Nanobody substitutions against a bacterial GIY-YIG domain-containing protein

The target was a bacterial GIY-YIG domain-containing protein, possibly a single domain of it.

Target sequence: MFYYTYILLSLKNNSFYIGFTSDLRKRVKQHNSGKSLATKPFRPYKLIFYEAFLNRIDAKKREVYLKSGYGKKTINKLLSKYFCS

Starting nanobody, numbered sequentially along the chain: QVQLQESGGGLVQAGGSLRLSCTTSGFTSSIIIMSWFRQAPGEEREFVGAIDNRDGETYYADSVKGRFTISRDNAKNTFYLQMNSLKTEDTAVYYCAAFAREGDDDDNITYSRYWGQGTQVTVSS

In silico complex, binder last:
């Protein structure tokens, strides 16, 4: 069973949302259906990146890192071709 | 210098159609997301829809689903908003907005949103 760290892009204000889940498809649907207070105002969202970990704590640590200031630089490098090409 | 210019607005009767164009120039990188917004007098700017320029996938606000369609012509650097079955509630200034990479510094990638000046759409009963 995998755990996912993921990035959503708001199509409304172009902000990033970083999250963690064991069920990626269900969680993305929940965000876009307005079930999350944090993401509800800026729907719709597009899933643009995810990583899968066998260990739940590794996925959670990755989420915390990607939310940090250094994580922003990492996100830019991970998605450099998506954003440039 | 980056420029977005909307055109195609005007006066139309309810039930009619209009096609808006958003012509882009001066982008050094590809546009990532092209969005359409609208604003009626005294109202906040409202999201209408968007196209992801990487894969052509489109997204719409519930208020316009099934009536509005976003498309693009990459050869003309132009994005379109086809508006069908127009209602008086669709009366607004329509803006295109581009989400794109800013600058050419690969070590410090930043992103910006660029706005056009808007085009008026008036739907009369």
């Amino acid at each position: 069973m995998f755990y996912y760290t993921y990035i959503l892009l708001s199509l409304k204000n172009n902000s990033f949302y970083i999250g963690f889940t064991s069920d990626l498809r269900k969680r993305v649907k929940q965000h876009n259906s307005g079930k999350s207070l944090a993401t509800k105002p800026f729907r719709p969202y597009k899933l643009i990146f995810y990583e899968a970990f066998l260990n739940r704590i590794d996925a959670k640590k990755r989420e915390v890192y990607l939310k940090s200031g250094y994580g922003k630089k990492t996100i830019n490098k991970l998605l450099s071709k998506y954003f440039c090409s | 210098q980056v420029q977005l210019q909307e055109s195609g607005g005007g006066l139309v009767q309810a039930g009619g159609s209009l096609r808006l164009s958003c012509t882009t120039s001066g982008f050094t990188s590809s546009i990532i997301i092209m969005s359409w917004f609208r604003q009626a007098p005294g109202e906040e700017r409202e999201f209408v829809g968007a196209i992801d320029n990487r894969d052509g996938e489109t997204y719409y606000a519930d208020s316009v689903k099934g009536r509005f369609t976003i498309s693009r012509d990459n050869a003309k650097n132009t994005f379109y908003l086809q508006m069908n079955s127009l209602k008086t509630e669709d009366t607004a200034v329509y803006y295109c907005a581009a989400f794109a990479r800013e600058g050419d510094d690969d070590d410090n990638i930043t992103y910006s949103r660029y706005w056009g000046q808007g085009t008026q759409v008036t739907v009369s009963s």

All structures and binding outcomes here were computed, and none was measured experimentally.

1. The substitution p.Ala50Phe, in CDR2, greatly reduced predicted binding relative to the starting design, the first incumbent. Ala50 had only grazed target Leu11, and the variant could not be placed reliably on the target. A phenyl ring probably needed more room than this site offered.

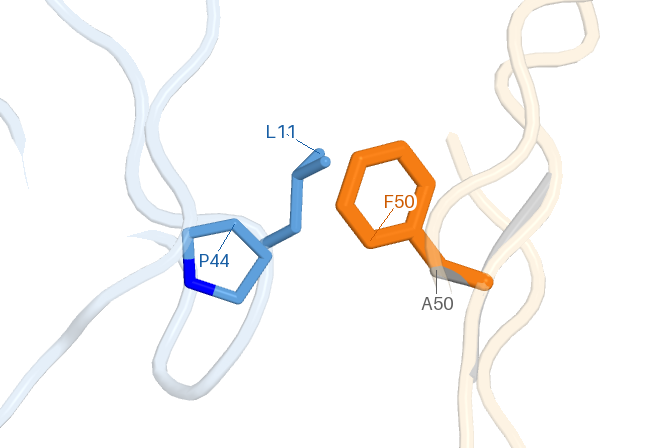
p.Ala50Phe overlaid on the incumbent's pose near target Leu11 and Pro44, with the old side chain gray, the new one orange and target residues blue. Here and below, any dashes link polar atoms that lie close in one sampled model; the text follows the consensus of the predictions, so the two can differ.

2. Combining p.Ala50Ile/p.Arg113Asn also reduced predicted binding sharply. In CDR3, Arg113 had hydrogen-bonded to target Asn14 and the Lys12 backbone while resting against Asn13. No dependable complex emerged. The shorter asparagine may have fallen short of those partners, or the branched isoleucine may have crowded target Leu11.

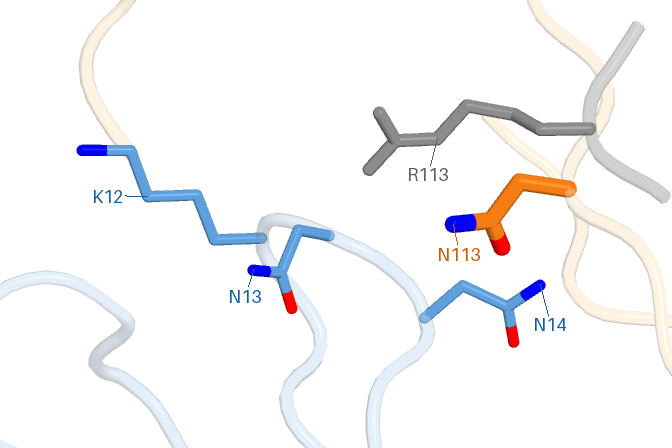
p.Arg113Asn with target Lys12, Asn13 and Asn14.

3. With p.Glu57Gln/p.Phe99Thr, predicted binding was greatly reduced. Glu57 in CDR2 had formed a salt bridge with target Lys46, and Phe99 in CDR3 had lain against target Leu9 and Asn14. The variant's pose was uncertain, and losing either the charge or the large hydrophobic ring could have been responsible.

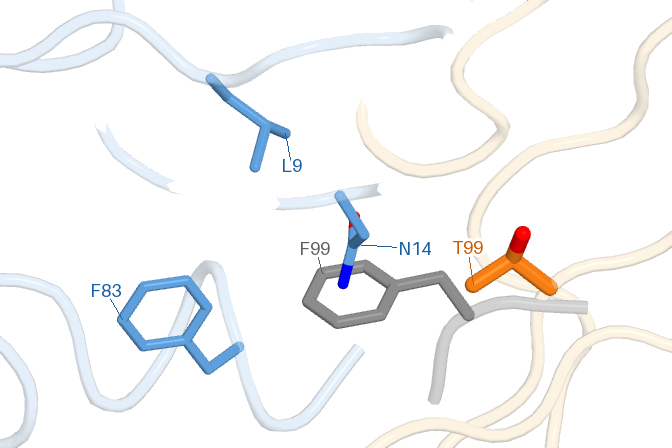
p.Phe99Thr with target Leu9, Asn14 and Phe83.

4. The CDR2 substitution p.Tyr59Arg caused a large reduction in predicted binding. Tyr59 had packed against target Leu11 and Lys46, whereas the arginine design had no convincing binding mode. It plausibly suffered from both the missing ring and a positive charge placed beside the lysine.

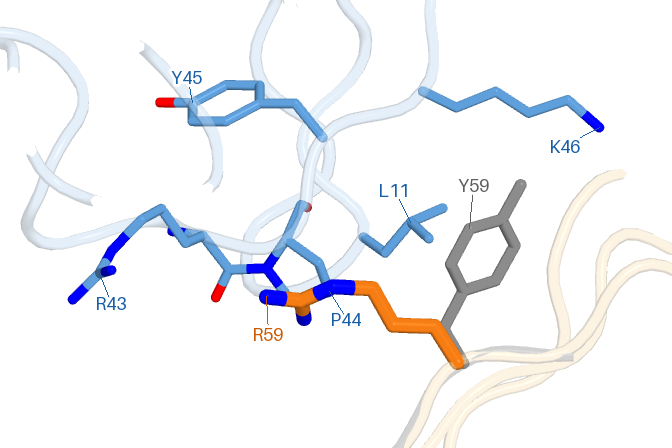
p.Tyr59Arg overlaid on the incumbent's pose, with target Leu11, Arg43, Pro44, Tyr45 and Lys46.

5. The design p.Arg54Phe/p.Asp104Gly improved predicted binding and became the incumbent. In CDR2, Phe54 kept the arginine's packing against target Tyr82 and Ser85 but gave up its hydrogen bond to the Ser85 backbone, and binder Phe99 lost contact with target Leu9. Position 104, in CDR3, had no persistent target contact before or after. An aromatic neighbour may have suited Tyr82, although this pair alone could not assign the credit.

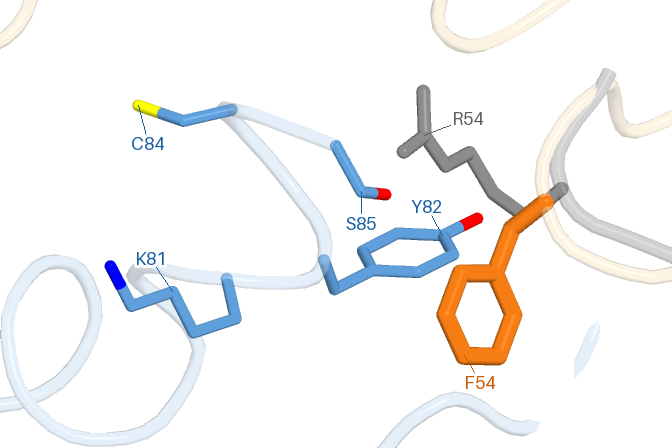
p.Arg54Phe with target Lys81, Tyr82, Cys84 and Ser85.

6. After p.Asp106His in CDR3, predicted binding was essentially unchanged, and the incumbent stayed. The aspartate had merely brushed target Asn76 and the histidine found no lasting partner, so little was lost or gained at the interface.

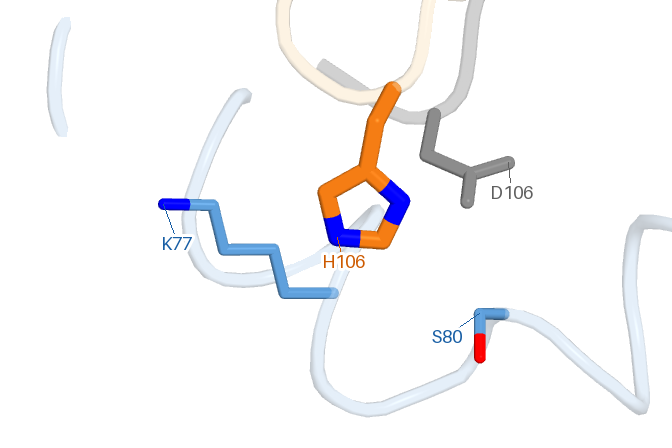
p.Asp106His with target Lys77 and Ser80.

7. The neighbouring p.Asp107Glu left predicted binding about the same and was not kept. Both acids formed a salt bridge with target Lys77. The longer glutamate also packed against that lysine, and its backbone hydrogen-bonded to target Asn76, but these additions brought no evident benefit.

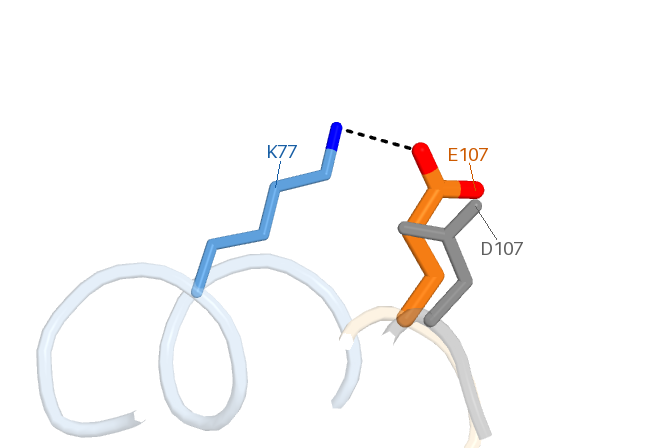
p.Asp107Glu with target Lys77.

8. With p.Tyr111Leu in CDR3, predicted binding was improved, giving a new incumbent. Tyr111 had hydrogen-bonded to target Asn76 and leaned on Phe83. Leucine surrendered the hydrogen bond but nestled against both target Phe16 and Phe83. Binder Phe99 also regained target Leu9, and binder Ile109 reached target Cys84. A compact nonpolar side chain apparently fitted this aromatic patch better and let its neighbours settle.

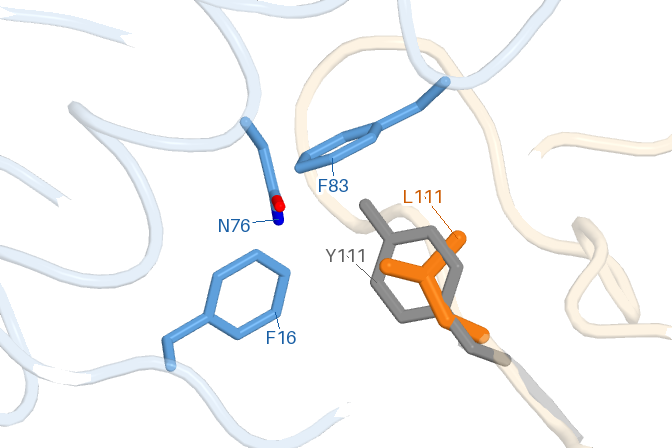
p.Tyr111Leu with target Phe16, Asn76 and Phe83.

9. The CDR2 pair p.Asp55Gly/p.Tyr59Phe reduced predicted binding and was dropped. Glycine abolished the salt bridge from Asp55 to target Lys46. Phe59 still met target Leu11 and Lys46 but no longer Pro44, and binder Asp52 stopped packing against target Tyr82. The lost charge was a likely cause, though the missing hydroxyl or a more flexible loop could have contributed.

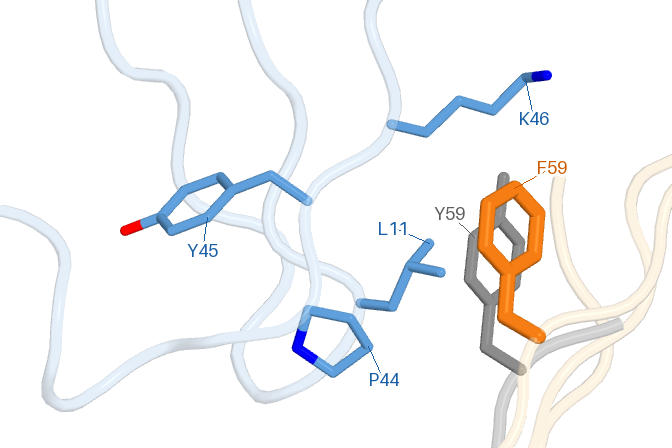
p.Tyr59Phe with target Leu11, Pro44, Tyr45 and Lys46.

10. Introducing p.Arg101Leu in CDR3 made no appreciable difference to predicted binding, so arginine remained. Both side chains rested on target Cys84, suggesting that this contact relied on hydrocarbon surface more than on charge.

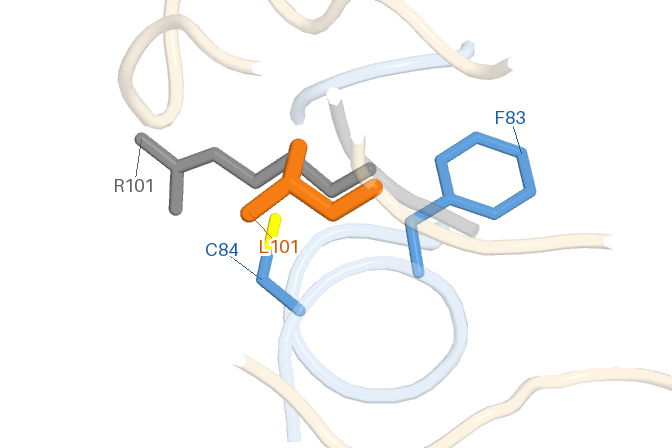
p.Arg101Leu with target Phe83 and Cys84.

11. For p.Phe99Tyr/p.Asn108Phe, both in CDR3, predicted binding was greatly reduced. Tyr99 retained target Asn14 but lost Leu9, and binder Leu111 parted from target Phe16. Position 108 stayed marginal, skimming target Lys73 and Asn76 before and only Asn76 afterwards. A hydroxyl pushed into a hydrophobic cluster was a plausible explanation, but an effect of Phe108 could not be excluded.

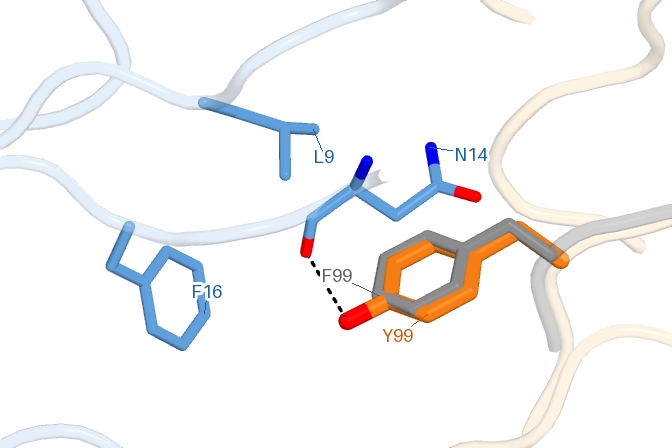
p.Phe99Tyr with target Leu9, Asn14 and Phe16.

12. The design p.Glu57Tyr/p.Asn108Thr showed reduced predicted binding, leaving the incumbent in place. Tyr57 made only a glancing contact with target Lys46, where glutamate had formed a salt bridge, and Thr108 scarcely reached target Asn76. Loss of the charge pair seemed the likelier cause, although it was not tested alone.

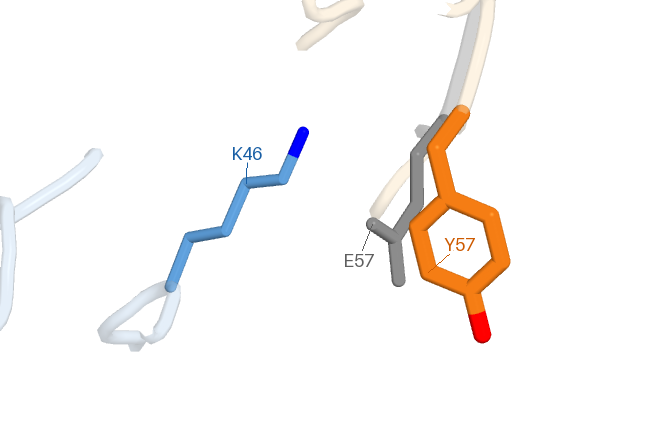
p.Glu57Tyr with target Lys46.

13. Tried again, now alongside Leu111, p.Asp106His improved predicted binding and entered the incumbent. Like the aspartate, histidine only brushed target Asn76 and Lys77, adding a faint contact with Ser80. The clearer changes lay elsewhere. Binder Ser30 gained a hydrogen bond between its backbone and that of target Ser85, and the backbone of binder Ile109 bonded to target Asn76. Binder Asp107 exchanged its salt bridge with target Lys77 for packing. Histidine's own contacts did not explain the gain; given the neutral result in design 6, it may have shifted the loop in a way that depended on Leu111.

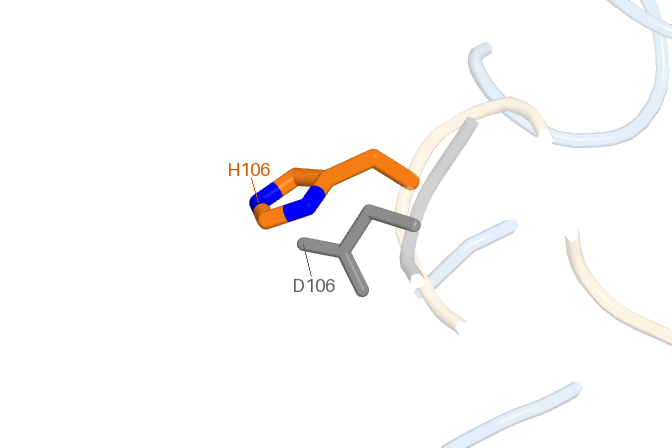
p.Asp106His, with no target residue near enough to be drawn.

14. The CDR3 substitution p.Ile109Leu reduced predicted binding and was not retained. Isoleucine had spanned target Asn76, Ser80, Phe83 and Cys84, whereas leucine touched only Asn76 and lost the backbone hydrogen bond to it. Binder Ser30 lost its backbone pairing with target Ser85, and binder Asp107 its packing against target Lys77. A hydrogen bond gained between binder Arg113 and target Asn14 did not compensate. Since the two side chains are isomers, the position of the branch probably mattered.

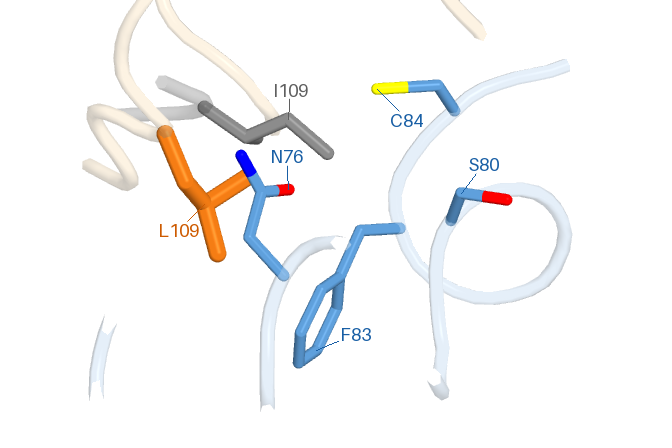
p.Ile109Leu with target Asn76, Ser80, Phe83 and Cys84.

15. With the reversion p.Phe54Arg, predicted binding was reduced, so phenylalanine stayed. Arginine kept the contact with target Tyr82, added one with Ser85 and hydrogen-bonded to the backbones of Tyr82 and Phe83. However, binder Ser30 lost its packing and backbone pairing with target Ser85, and binder Ala50 drew away from target Leu11. This design isolated position 54 and supported the ring, which perhaps allowed the surrounding interface to seat more closely.

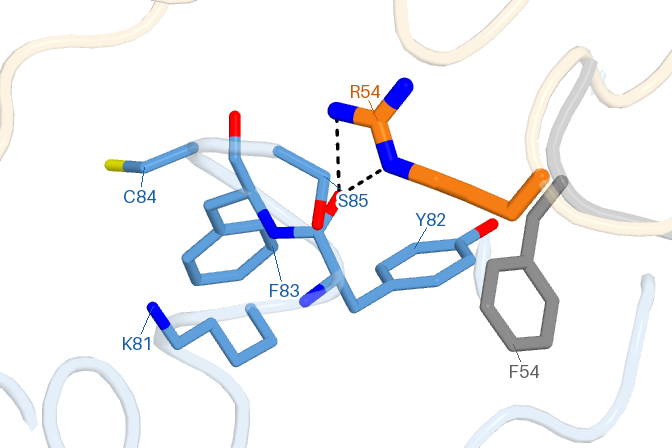
p.Phe54Arg with target Lys81, Tyr82, Phe83, Cys84 and Ser85.

16. Together, p.Phe99Asn/p.Leu111Asp reduced predicted binding severely. Phe99 had covered target Leu9, Asn14 and Phe16, but asparagine offered only a hydrogen bond to Asn14. Asp111 lost the leucine's hold on target Phe16 and Phe83. Binder Arg101 gained contact with target Phe83, while binder Ser29, Ser30 and Asp107 each lost an interaction. Polar and charged groups were presumably poor partners for this nonpolar surface, although their separate effects were unresolved.

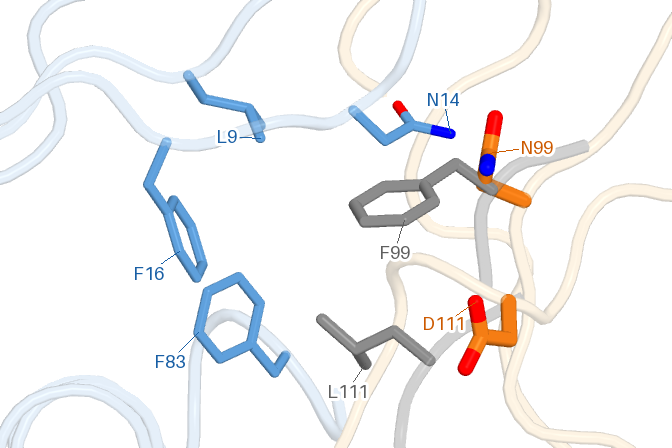
p.Phe99Asn/p.Leu111Asp with target Leu9, Asn14, Phe16 and Phe83.

The best design overall was design 13, which carried p.Arg54Phe/p.Asp104Gly/p.Asp106His/p.Tyr111Leu. Its predicted binding was greatly improved over the start, and its interface was modelled with confidence.

Final sequence: QVQLQESGGGLVQAGGSLRLSCTTSGFTSSIIIMSWFRQAPGEEREFVGAIDNFDGETYYADSVKGRFTISRDNAKNTFYLQMNSLKTEDTAVYYCAAFAREGGDHDNITLSRYWGQGTQVTVSS

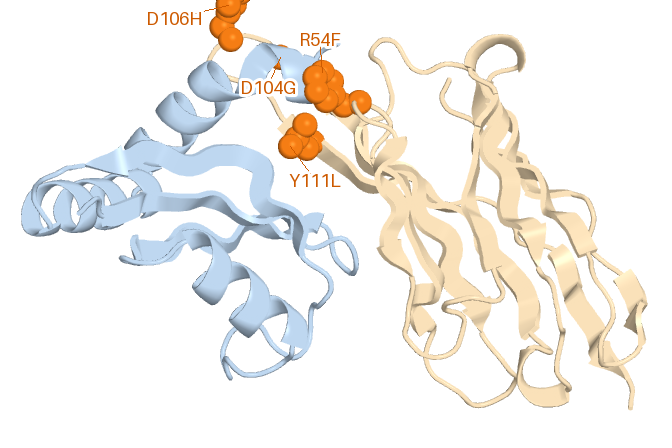
The whole final complex, with the target pale blue, the binder pale orange and side chains that differ from the start as orange spheres.

The predictions favored closely fitted hydrophobic side chains against target Leu9, Phe16, Tyr82 and Phe83. On the binder, that meant phenylalanine at 54, isoleucine at 109, leucine at 111 and probably phenylalanine at 99, which was only ever changed in pairs. They also favored keeping the binder's acidic Asp52, Asp55 and Glu57 around target Lys46, with binder Tyr59 and the small Ala50 beside target Leu11. Binder Ser30, Ile32, Ile33, Phe47 and Arg113 supplied further contacts but, like those acids, were never tested singly. Binder positions 101 and 107 tolerated the substitutions tried, His106 helped only once Leu111 was present, and the contribution of Gly104 remained unknown. The changes to avoid, on this computed evidence, were bulk at 50, positive charge or fewer acids near target Lys46, and polar groups at 99 and 111.